# A minibinder against a Myxococcota inorganic diphosphatase

The binder covers a largely nonpolar surface of inorganic diphosphatase from Myxococcota. One side of it is a helix bearing alanine, valine and phenylalanine side chains, and the other is a short strand leading into a proline-rich loop, with arginines around the rim.

Target sequence: MSEIPFPAGLPNEPEVLIESPRGSVVKRRADGGVDFISPLPCPYNYGCIPGMDSGDGDPLDVVVLGPRLRRGARVRVPVVGVIGFLDAGCADPKVICSPRPLSRADRVGLAAFFHVYAFFKRGLHRARGRQTGATRYVGWLSGVTDGPA

The starting binder has 75 residues and four helices: MSEEERDRKQARLLKLALEFTAEEESPDAQEEAMKEYFKILGEIDSEEEFKKQLKKMDEIFKNDPKLYKIFKKAQ

All structures and binding outcomes here are in silico predictions from a model, not measurements. Each candidate is made from the working design, the best so far, and is compared with it.

## Helix 1 against the target helix

The candidate with L14D is expected to be a much weaker binder. Binder L14 rests on the target's A112, F113 and V116, whereas with aspartate the model cannot place the binder reliably. Burying a carboxylate among nonpolar groups probably costs too much.

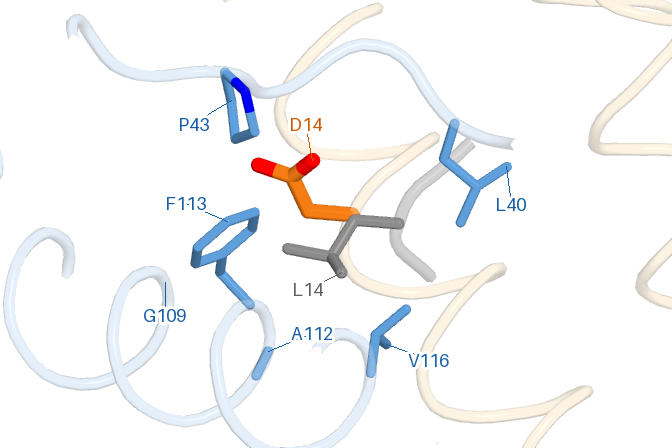
L14D near target A112, F113 and V116, with the old side chain gray, the new one orange and target residues blue. These views use one predicted model apiece and draw its polar contacts as dashes; the text follows the consensus of the predictions, so the two can differ.

For L14V, the predicted effect is negative. Valine still meets target A112 and F113 but no longer reaches V116, and binder Q53 loses its hydrogen bond to the backbone of target P39. The shorter side chain may fill this patch less well, so leucine stays.

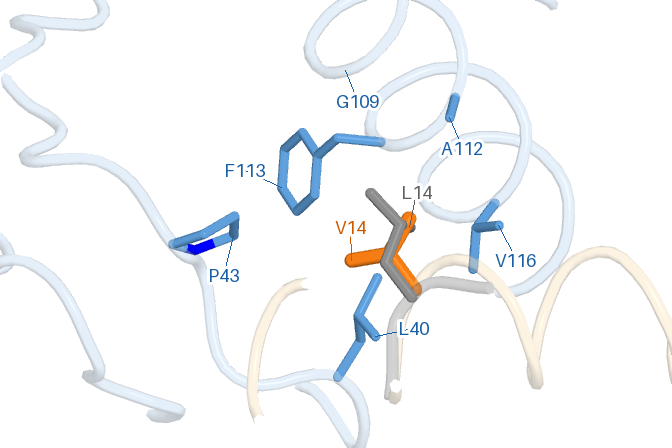
L14V beside target A112, F113 and V116.

## Helix 3 and its flanking loops

K56F has a strongly positive predicted effect. The binder's lysine lies against target I37, close to the like charge of R128, while phenylalanine settles onto F36, P39 and L124. Binder Q10 and Q53 also gain hydrogen bonds to the target backbone. Exchanging a repelled charge for a nonpolar group plausibly explains the gain, and this becomes the working design.

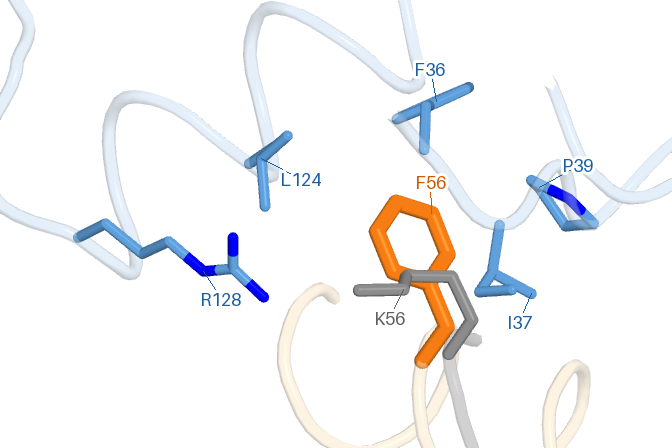
K56F among target F36, I37, P39, L124 and R128.

With N63H, predicted binding is essentially unchanged. The binder's loop asparagine only grazes target R126 and A127, and histidine lies more fully against both. That extra contact at the rim seems worth little, and the mutation is not kept.

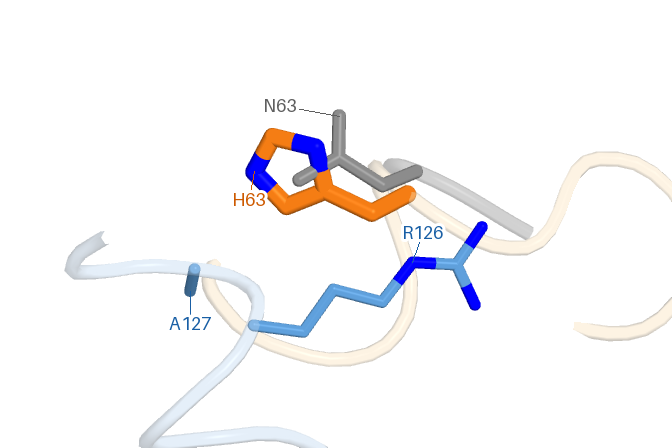
N63H next to target R126 and A127.

The predicted effect of D45L is also neutral. Aspartate in this binder loop hardly meets target V25 and P41, whereas leucine rests on V25. Losses elsewhere, including binder Q10's hydrogen bond to the target P41 backbone, may offset that. D45 remains.

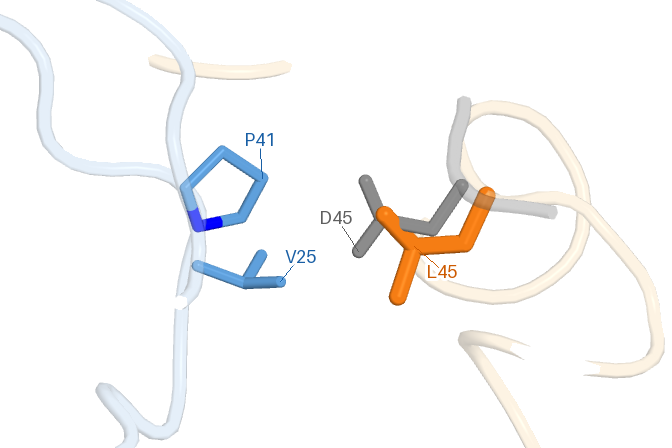
D45L near target V25 and P41.

Combining E3R with D45F gives a candidate expected to bind far more weakly. Binder position 3, previously without a steady contact, now brings a positive charge near target R22. F45 covers target V25 and P41, but binder L41 leaves P41 and Q53 loses its hydrogen bond to target P39. Repulsion, crowding or both could be responsible.

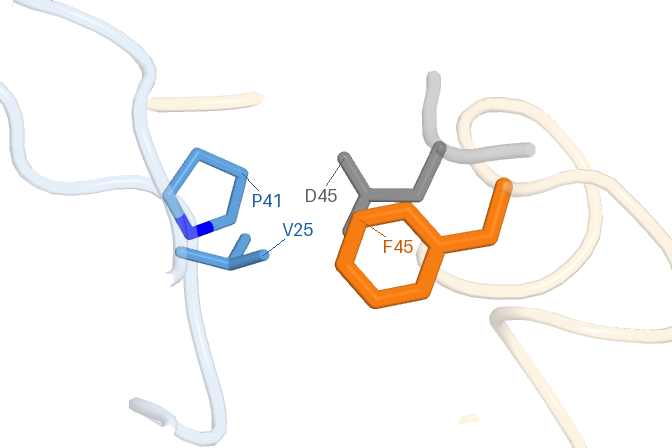
D45F beside target V25 and P41.

## The target helix and the proline loop

For L18R with F61W, the predicted effect is strongly negative. Binder L18 normally covers target A112 and V116, and binder F61 covers F119 and F120, but this candidate has no dependable modelled placement. A charge on a nonpolar patch and an oversized ring are both plausible causes that cannot be separated here.

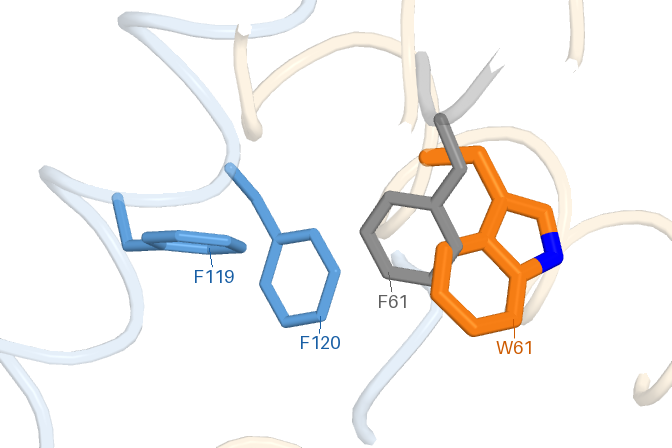
F61W near target F119 and F120, with the variant laid onto the earlier design's pose.

Q10I is expected to make a stronger binder. Glutamine contacts target P41 and P43 and hydrogen-bonds to the P41 backbone. Isoleucine gives up that bond but keeps both prolines, whose nonpolar rings probably suit it better. Binder R6 gains a hydrogen bond to the target G23 backbone, although Q53 loses its bond to P39. The working design takes on I10.

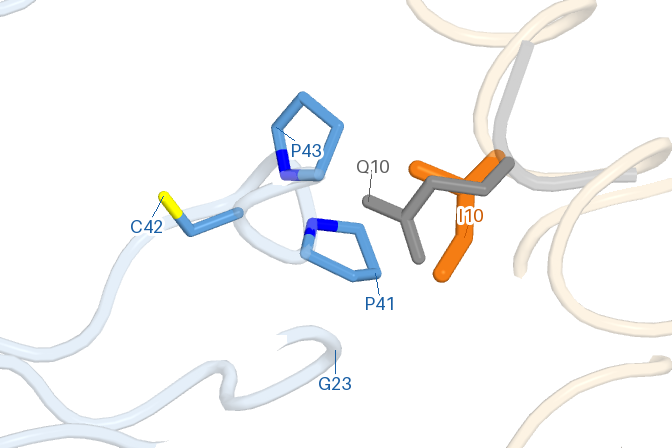
Q10I beside target G23, P41 and P43.

Together, F61L and L67Q have a positive predicted effect. Binder L61 keeps target F119 but lets go of F120, and Q67 touches F119 as leucine did. Further away, binder E3 pairs with target R22, L41 meets target P39 and K52 meets target I37, while E59 loses its salt bridge to target R128. The binder may be seating itself differently. Neither mutation can be credited alone, and both are carried forward.

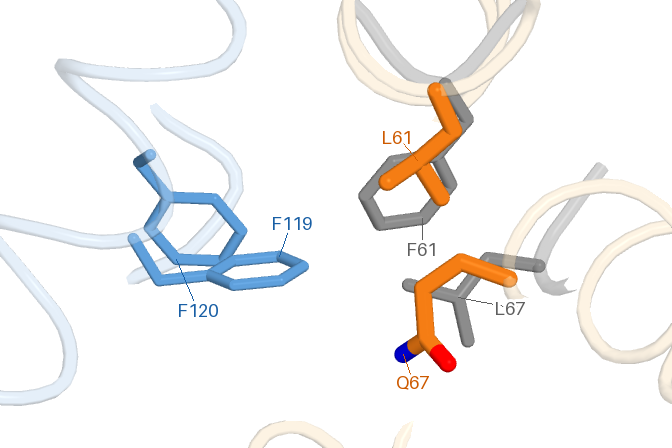
F61L and L67Q by target F119 and F120.

The L41F candidate is expected to be a weaker binder. On binder helix 2, leucine contacts target P39, while phenylalanine contacts P41 instead. Binder K52 and Q53 come off target I37, and Q53 loses its hydrogen bond to the S38 backbone. The larger ring may push helix 3 away from the strand, and L41 is retained.

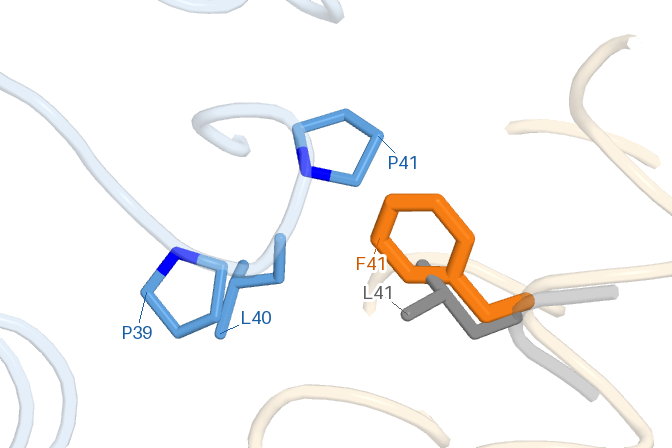
L41F along target P39, L40 and P41.

## Contacts along helix 1

R6N has a negative predicted effect. The binder's arginine hydrogen-bonds to the backbone of target G23, despite lying near the positive R68. Asparagine makes no lasting contact, probably because it is too short to bridge the gap.

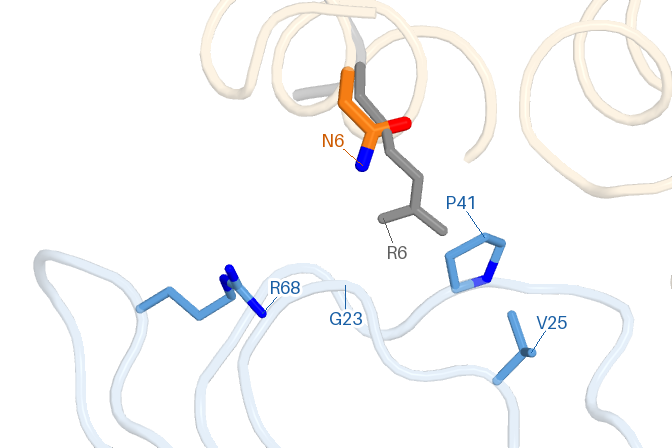
R6N near target G23 and R68.

Pairing L14V with Q67L leaves predicted binding about level. Binder V14 again falls short of target V116, and position 67 contacts target F119 with either side chain. Since L14V alone was unfavorable earlier, the restored leucine may compensate, or the intervening mutations may make valine more tolerable. The working design is unchanged.

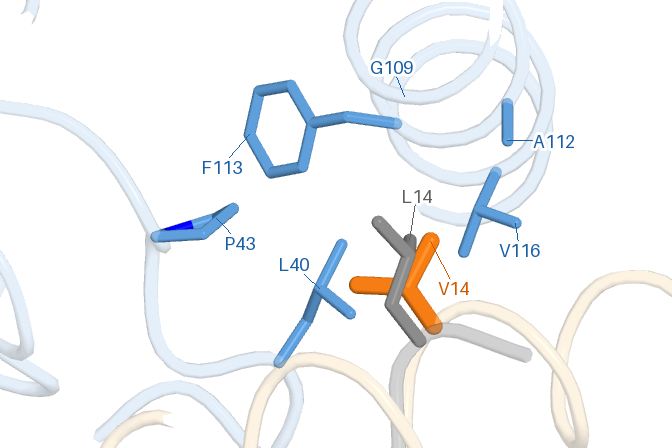
L14V facing target A112, F113 and V116.

With R6Y, a much weaker binder is expected. Tyrosine only brushes target G23 and P41, and arginine's backbone hydrogen bond is gone. Binder E3 also loses its salt bridge to target R68, and binder L13 and L41 slip off the target's prolines. As with asparagine, the result suggests that arginine's long reach to the backbone matters.

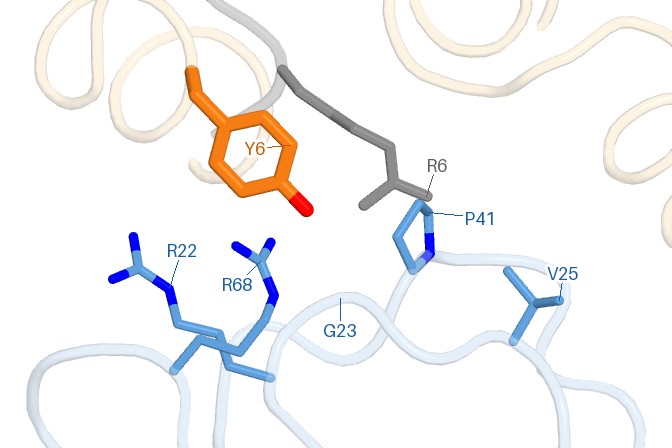
R6Y near target G23, P41 and R68.

## Helix 3 along the target strand

F56V makes little difference to predicted binding. Valine trades the ring's contacts with target F36 and L124 for I37 and keeps P39, while binder E59 picks up target L124 and a salt bridge to R128. The earlier gain at this position may therefore owe more to replacing lysine with something nonpolar than to aromaticity. F56 stays.

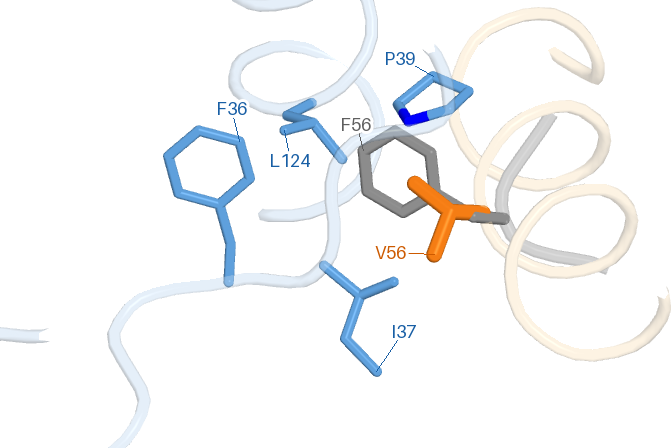
F56V among target F36, I37, P39 and L124.

For E49D, the predicted effect is negligible. The binder's glutamate skims target V25 and I37, and aspartate sits against I37, while binder E3 loses its salt bridge to target R22. This peripheral position seems to accept either acid, and E49 is left in place.

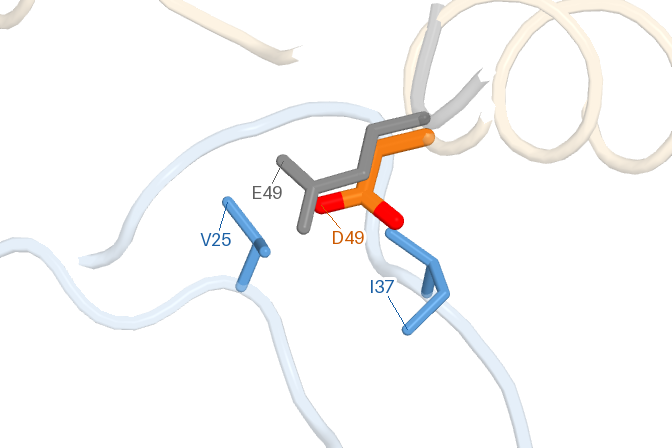
E49D near target V25 and I37.

Q53N is expected to yield a weaker binder. Binder Q53 runs along target I37, S38 and P39 and hydrogen-bonds to the S38 backbone. Asparagine retains only P39, and binder L41 loses that same proline. The amide apparently needs glutamine's extra methylene to reach its partner.

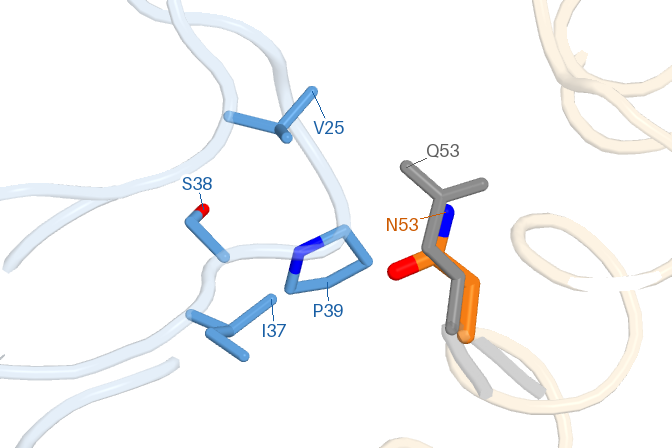
Q53N beside target I37, S38 and P39.

## Helices 1 and 2 over the proline loop

The predicted effect of the reversion I10Q is strongly negative. Isoleucine's contact with target P41 and P43 gives way to a faint touch on G23 and P41, and glutamine does not recover its earlier hydrogen bond. Binder R6 loses its bond to target G23 too, which suggests that I10 helps hold this end of helix 1 in place.

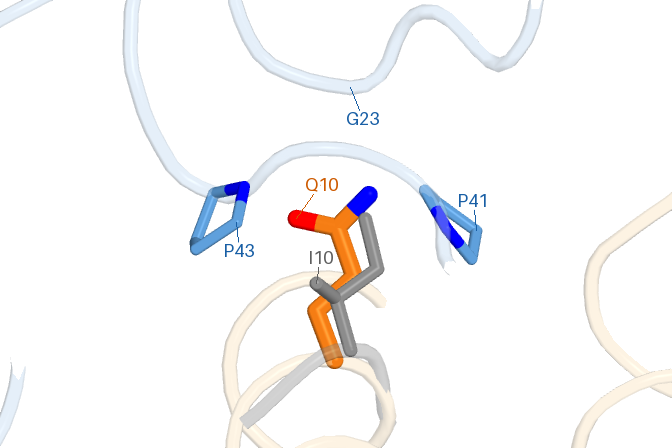
I10Q near target G23, P41 and P43.

A candidate carrying L13F and L41E is expected to be a far weaker binder. Binder L13 and L41 rest on target P41 and P39 respectively, and once both are replaced the model finds no convincing complex. A carboxylate against proline or a crowded ring could each contribute, so neither can be singled out.

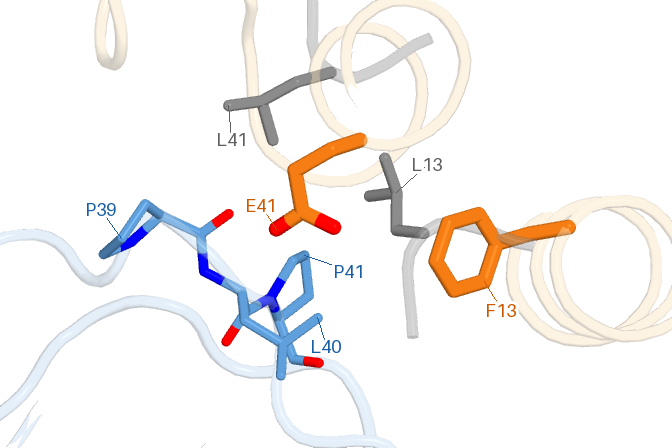
L13F and L41E by target P39, L40 and P41, with the variant laid onto the earlier design's pose.

## The resulting design

The best design carries Q10I, K56F, F61L and L67Q. It has a confidently modelled interface and is expected to be a much stronger binder than the starting design.

Final sequence: MSEEERDRKIARLLKLALEFTAEEESPDAQEEAMKEYFKILGEIDSEEEFKKQLKFMDEILKNDPKQYKIFKKAQ

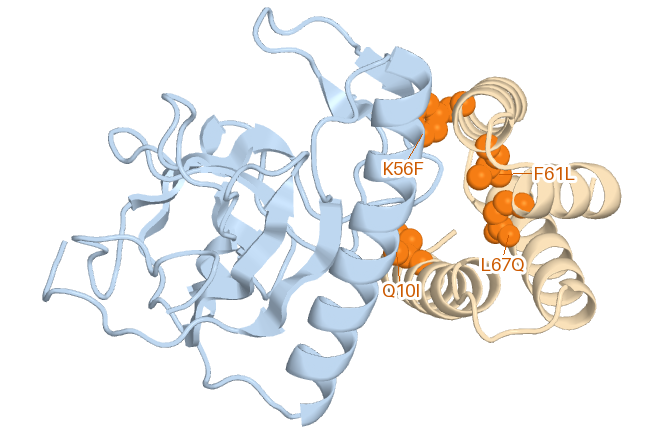
The whole final complex, with the target pale blue, the binder pale orange and side chains that differ from the start as orange spheres.

## What this target wants

The predictions favor nonpolar side chains over both the target helix and the proline loop. Binder L14 and L18 cover target A112 and V116, with leucine the safer choice at position 14, while L61 and Q67 sit at target F119. Over the target's prolines, the favored binder residues are isoleucine at 10 and leucine at 41, with L13 alongside. Binder position 56 suits a nonpolar residue, either phenylalanine or valine, rather than a lysine near target R128.

The favored polar contacts use long side chains to reach the target backbone, from binder R6 to G23 and from binder Q53 to S38. Binder E3 and D7 complement target R22 in the model, while added contact at binder positions 45, 49 and 63 brings no predicted gain. The predictions argue against charges on the nonpolar patches, a bulky ring at binder position 41, and shortening the side chains that reach the target backbone.